# Fitting a nanobody to an Enterococcus DUF2187 protein

The surface this binder covers is a patch of beta strands, bordered by two loops and a helix, where small hydrophobic side chains mix with polar and charged ones. It belongs to a DUF2187 domain-containing protein from Enterococcus.

Target sequence: MAKKSKDLIGVGTFVHCQSVMGQTIKGKVEVINQYTVIAFDGEFRHVVTKKQLKDLGYSLPNKRKK

Starting nanobody: QWQLVESGGGLVQAGGSLRLSCTASGFTVSITYMGWYRQTAGNEREWVAFIDPGGFTMYADSVKGRFTISRDNAKNTVYLQMNSLKPEDTAVYYCAAISPDSNTFDHWGQGTPVTVSS

Predicted starting complex, target first:
């Protein structure tokens, strides 16, 4: 099954990844910062690097404008 | 090659303030994910604060509103300003960094002890 969607990670997107603390999490994206994403797993908020999300195959918005 | 050296720890009365410093060598703080952790005897390290290259910060609930992480890129240094200190903040404080080969904190300083007396 193709992982096509072309969906950018946005607020409300679920991610399965490792937090900067080393914890494997499944969380819903609440905040998208320049370098990090905040995901809520139902109990705690976790910081995840955009680098890891790209490495895992997620598509991320590129909003670098003048 | 990556090294982190903490300083600024010591003894302080409850309600007081202290600023910890973490000077990095072998890498540039301004493009690096940096954080502070603390550890009491017999317990695992507890995350305290985080700063990303863009300046985004996040804090543990137990320190939110009292502690501030910041950096001085010219000095290649990260700070932890600790205000309204409580005896519960007594710990060894560690600076940490995420290397390019990692997505989690994998470089640590040796720690600086902080004691808050009541």
């Amino acid at each position: 099954m193709a992982k096509k969607s072309k969906d950018l990670i946005g607020v409300g997107t679920f991610v399965h990844c490792q937090s900067v603390m080393g914890q494997t999490i499944k969380g819903k994206v609440e905040v998208i910062n320049q370098y990090t994403v905040i995901a809520f797993d139902g109990e705690f908020r976790h910081v995840v690097t955009k680098k890891q999300l790209k490495d895992l195959g997620y598509s991320l918005p590129n909003k670098r404008k003048k | 090659q990556w090294q982190l050296v903490e300083s600024g720890g010591g003894l302080v009365q409850a309600g007081g303030s202290l600023r910890l410093s973490c000077t990095a060598s072998g890498f540039t703080v301004s493009i690096t994910y940096m954080g502070w952790y603390r550890q009491t005897a017999g317990n695992e390290r507890e995350w305290v604060a985080f700063i990303d290259p863009g300046g985004f910060t996040m804090y543990a609930d137990s320190v939110k509103g009292r502690f501030t992480i910041s950096r001085d890129n010219a000095k290649n240094t990260v700070y932890l300003q600790m205000n309204s200190l409580k005896p519960e903040d007594t710990a060894v404080y560690y600076c940490a960094a995420i290397s390019p080969d990692s997505n989690t904190f994998d470089h640590w300083g040796q720690g600086t002890p902080v004691t808050v007396s009541s």

Residues are numbered sequentially along each chain, not by an antibody scheme. Every structure here is a computed model, and every binding outcome is a prediction rather than a measurement. Each design mutates the incumbent, the best binder so far, and is compared with it.

## The target's strands and the loop around Y35

Q: Binder G54, in CDR2, only grazes target Q34 and Y35. Does G54D help or hurt predicted binding?

A: It hurts, and no reliable pose emerges. Glycine allows tight turns and takes little room, so aspartate may strain or crowd this loop. The starting design remains the incumbent.

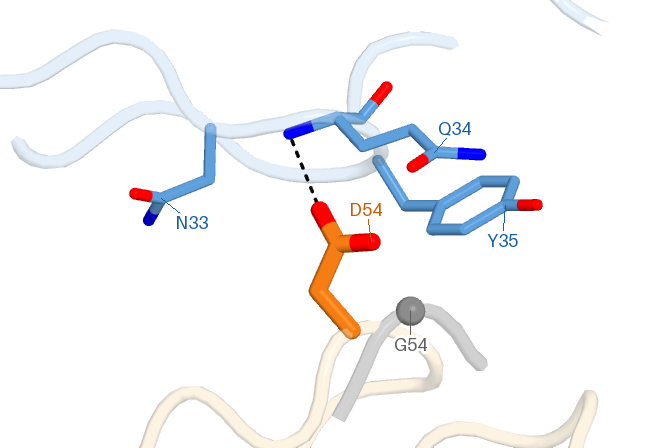
G54D beside target N33, Q34 and Y35, with the old side chain gray, the new one orange and target residues blue. These views use one predicted model apiece and draw its polar contacts as dashes; only those that persist from model to model count as bonds in the text.

Q: Binder F56, also in CDR2, rests against target N33 and I38. True or false: F56L makes a weaker binder in the model.

A: True, it is predicted to be weaker, and its placement is uncertain. Leucine is still hydrophobic but probably cannot cover what the flat ring does. F56 stays.

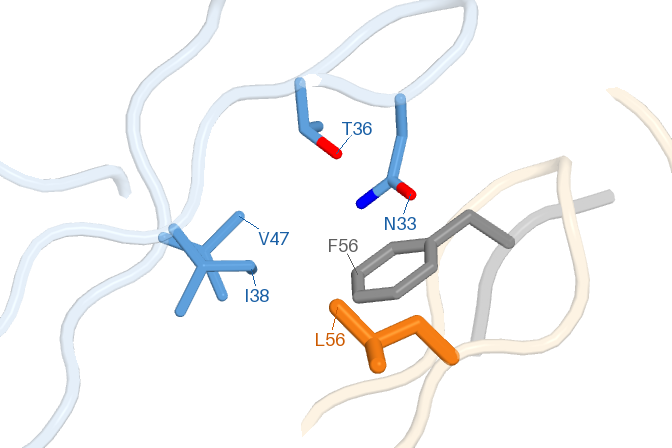
F56L with target N33, T36, I38 and V47.

Q: Binder Y33, in CDR1, hydrogen-bonds to the backbone of target Y35 and lies against Y35, T36 and T49. Is the Y33R variant predicted to bind worse than the incumbent?

A: Yes, worse, so it is dropped. There is no dependable pose to inspect, but a long, charged side chain may be hard to accommodate against these uncharged residues.

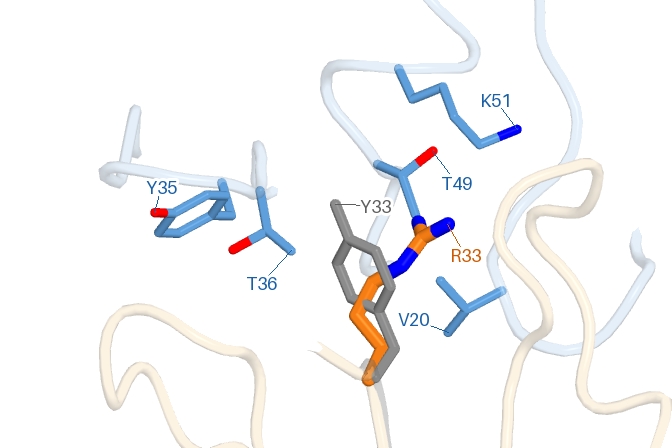
Y33R laid onto the earlier pose, with target V20, Y35, T36, T49 and K51.

Q: In CDR2, binder M58 leans on target R45 and V47, while G54 skims target Q34 and Y35. Suppose G54N and M58I are swapped in together. Would that be an upgrade?

A: No, a predicted downgrade, with no settled pose. Losing glycine's freedom could be responsible, as could replacing flexible methionine with branched isoleucine. Neither mutation is kept.

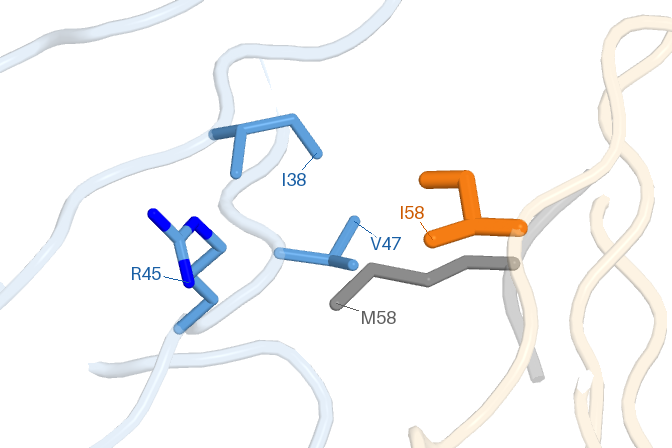
M58I with target I38, R45 and V47.

## CDR3 and target V20

Q: Binder I98, in CDR3, presses on target V20. Might the I98T variant be expected to bind more poorly?

A: Yes, poorer binding is expected, and I98 stays. The new contacts are uncertain, but threonine is smaller and more polar, which likely makes it a poorer partner for valine.

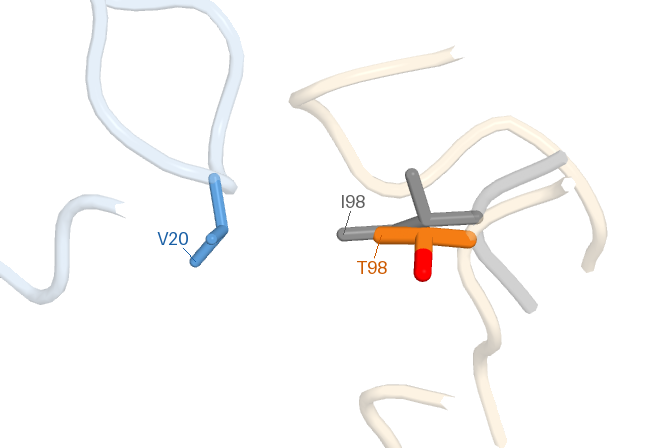
I98T next to target V20.

Q: Binder F105, in CDR3, also sits against target V20, and their backbones share a hydrogen bond. Does F105D hurt or help in the model?

A: It hurts greatly, leaving no trustworthy pose. Aspartate could in principle make the same backbone bond, so the likelier problem is trading a large hydrophobic ring for a charge beside valine. The starting design still stands.

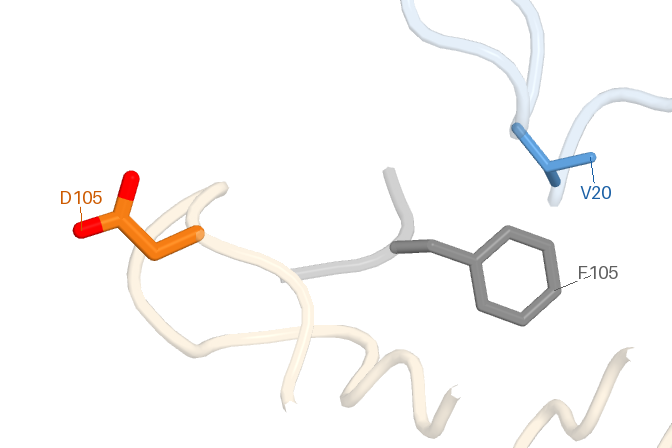
F105D laid onto the earlier pose, beside target V20.

## The target's helix and neighboring strands

Q: Binder F50, in CDR2, contacts target V20, T36 and V47, and binder N103, in CDR3, touches Q52 on the target's helix. True or false: F50M with N103Y weakens predicted binding.

A: False, it is predicted to be stronger, and this double mutant becomes the incumbent. M50 keeps only the contact with target V47. Y103 spreads across target K51, Q52 and D55 and hydrogen-bonds to D55. That wider reach along the helix is a plausible explanation, although the two mutations arrive together and neither can claim the gain alone.

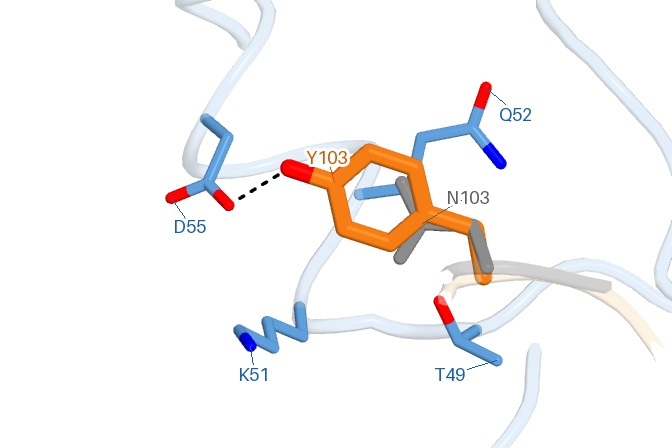
N103Y with target T49, K51, Q52 and D55.

Q: Binder D52, in CDR2, touches and hydrogen-bonds to target T36, while F56 covers target N33 and I38. Is the variant with D52L and F56M worse at binding than the new incumbent?

A: Yes, far worse by prediction, and it cannot be placed with confidence. It gives up a polar partner for the target and an aromatic ring at once, and either loss could matter. Both mutations are discarded.

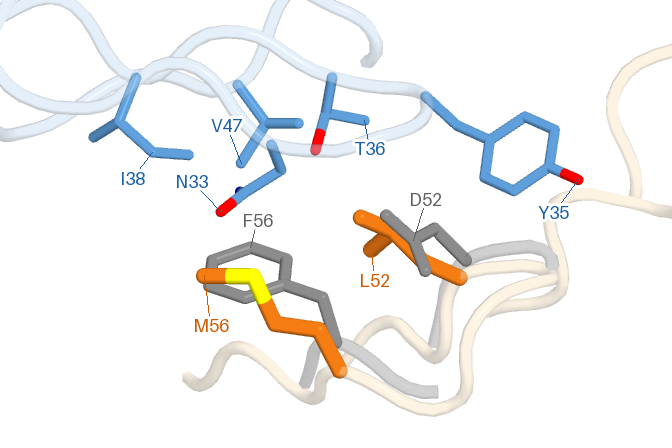
D52L and F56M laid onto the earlier pose, with target N33, Y35, T36, I38 and V47.

Q: Binder Y103 lies along target K51, Q52 and D55, with its hydrogen bond to D55. Would swapping in Y103L be an upgrade?

A: No, a large predicted downgrade, without a reliable pose. Leucine has neither the ring nor the hydroxyl, which suggests that the helix needs more than a generic hydrophobic contact. Y103 stays.

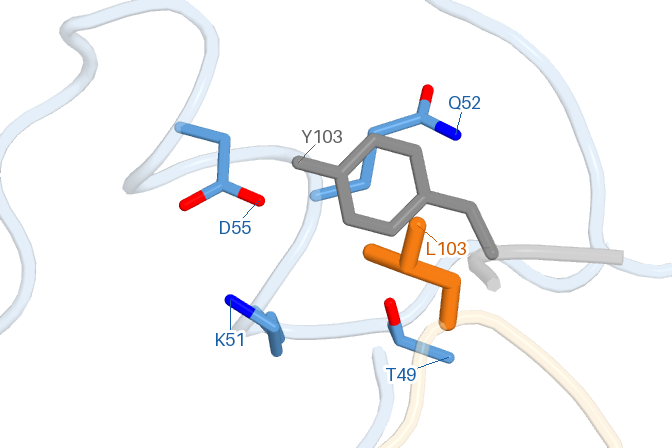
Y103L with target T49, K51, Q52 and D55.

## CDR2 and the contacts around it

Q: Binder D52 hydrogen-bonds to target T36, and G54 just brushes target Y35. Might D52E with G54N be expected to bind more poorly?

A: Yes, much poorer binding is expected, and no convincing pose appears. Glutamate preserves the charge, so its extra length, the loss of glycine, or both may disturb the loop. The incumbent holds.

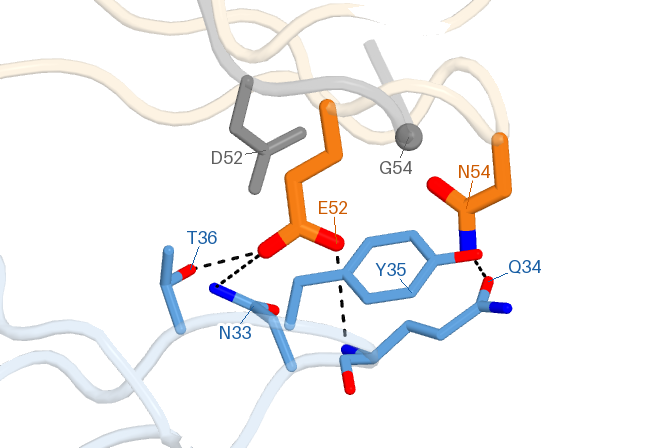
D52E and G54N with target N33, Q34, Y35 and T36.

Q: F56Y adds a hydroxyl to the binder ring that meets target N33 and I38. Does it help or hurt?

A: It hurts predicted binding and is dropped. Y56 touches the same target residues, so the contacts do not explain the loss.

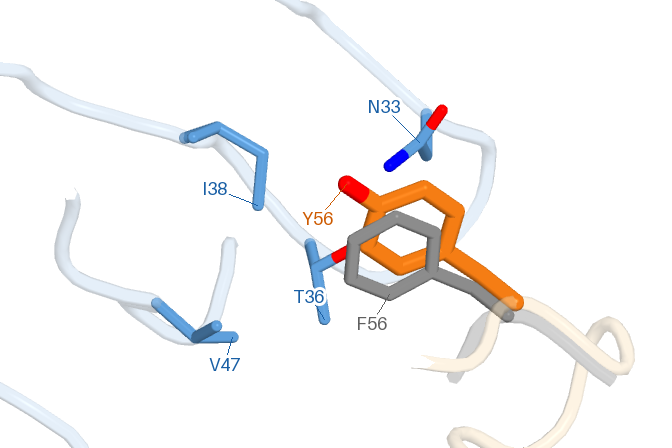
F56Y with target N33, T36, I38 and V47.

Q: Binder Y33 contacts target Y35, T36 and T49, and binder Y103 contacts target K51, Q52 and D55, each also making a hydrogen bond. True or false: Y33P with Y103N makes a weaker binder.

A: True, it is modelled as weaker, and the pose shifts. P33 touches only target T36. N103 loses target K51 and D55, but touches Q52 and hydrogen-bonds to its backbone and to T49. Elsewhere, binder D52 moves from target T36 to N33 and I38, binder M50 gains target V20, and binder P53 leaves target Y35. Reduced helix coverage or proline's backbone constraint could be the cost. Neither mutation is kept.

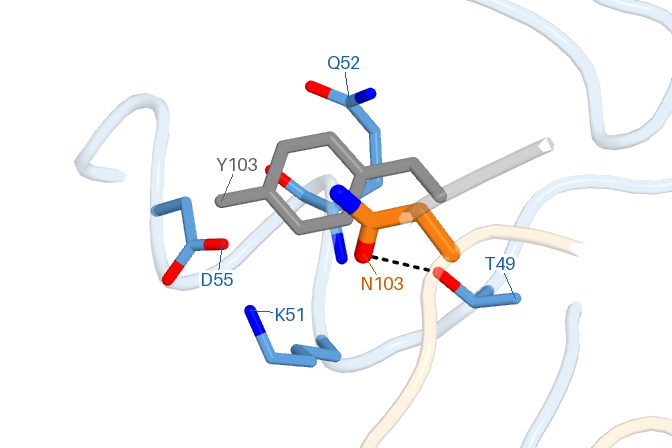
Y103N with target T49, K51, Q52 and D55.

Q: F56G removes the binder side chain that lies on target N33 and I38. Is this variant predicted to bind worse than the incumbent?

A: Yes, far worse. G56 makes no lasting contact, binder D52 no longer rests against target T36, and binder M58 loses target R45. New contacts, from binder W47 to target V47 and from M58 to target T36, apparently do not compensate. The ring stays, and it may support its neighbors as well as covering the target.

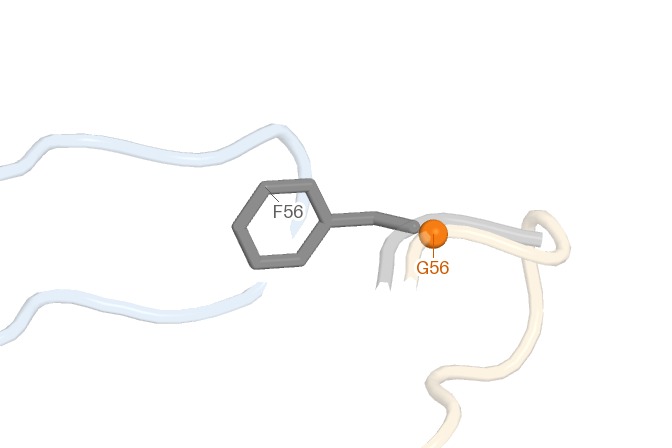
F56G, with the old binder laid onto the new pose and no target residues drawn.

## Target V20, T36 and V47

Q: Binder I98 sits against target V20. Suppose I98E is swapped in. Would that be an upgrade?

A: No, a steep predicted downgrade, with no dependable pose, so I98 is retained. Together with I98T, this suggests that the valine favors a nonpolar partner and tolerates a charge especially badly.

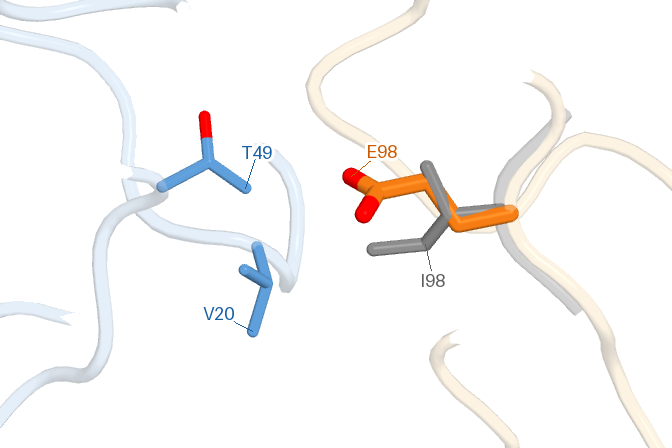
I98E laid onto the earlier pose, with target V20 and T49.

Q: Binder F56 meets target N33 and I38, and binder M58 meets target R45 and V47. Might F56L with M58Q be expected to bind more poorly?

A: Yes, far poorer binding is expected, and the pair is dropped. L56 reaches only target N33, Q58 scarcely meets target I38 and V47, and binder D52 loses its hold on target T36. F56L alone hurts the starting design, and polar glutamine probably thins the hydrophobic cover further.

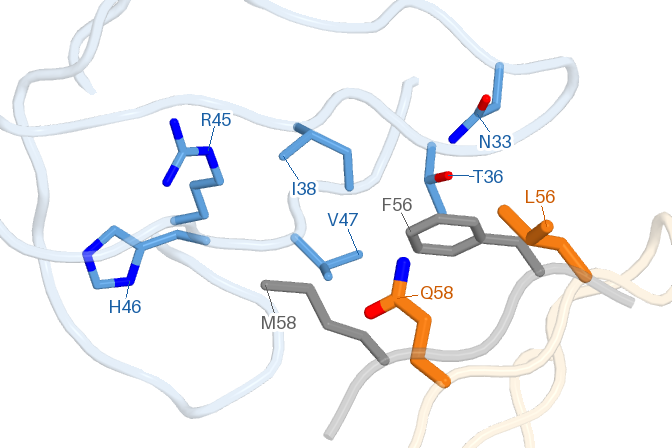
M58Q and F56L with target N33, T36, I38, R45, H46 and V47.

Q: Binder Y33 lies against target Y35, T36 and T49 and hydrogen-bonds to the Y35 backbone. Does Y33V hurt or help?

A: It helps predicted binding greatly, making this the incumbent. V33 touches only target T36, but the pose shifts. Binder I31 now meets target Y35, and binder M50 gains target V20 and M21. Binder D52 gives up target T36, including the hydrogen bond, and binder P53 leaves target Y35. A compact, nonpolar side chain may let the whole binder settle into a better fit. Arginine is neither compact nor nonpolar, and proline is tested only alongside Y103N.

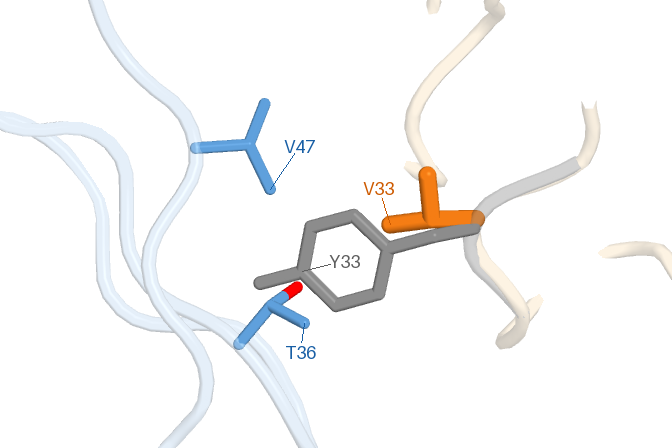
Y33V, with the old binder laid onto the new pose, near target T36 and V47.

## The interface as a whole

The best design carries Y33V, F50M and N103Y. It is predicted to bind far better than the starting nanobody, and its interface is modelled with confidence.

Its sequence: QWQLVESGGGLVQAGGSLRLSCTASGFTVSITVMGWYRQTAGNEREWVAMIDPGGFTMYADSVKGRFTISRDNAKNTVYLQMNSLKPEDTAVYYCAAISPDSYTFDHWGQGTPVTVSS

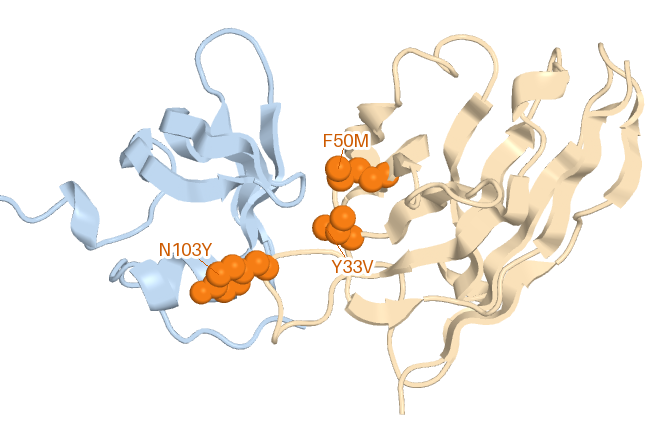
The whole complex, with the target pale blue, the binder pale orange and the side chains that differ from the start as orange spheres.

The predictions favor hydrophobic cover for target V20 and M21, supplied by binder I98, M50 and framework W47, with binder T104 hydrogen-bonding to the V20 backbone. At the target's helix, they favor tyrosine at binder position 103, long enough to lie along K51 and Q52 and hydrogen-bond to D55.

Over the strands, they favor phenylalanine at binder position 56, which in the best design covers target I38, R45 and V47. Nearby, binder D52 hydrogen-bonds to target N33, and binder I31 and P100 contact target Y35. At binder position 33, small valine is preferred to tyrosine even though it touches less, so a well-connected residue can still be worth replacing.

The predictions argue against polar or charged residues at binder position 98, aspartate at 105 or 54, arginine at 33, leucine at 103, and a smaller side chain or added hydroxyl at 56. Keeping binder D52 and M58 also looks prudent, though their replacements are tested only alongside other mutations.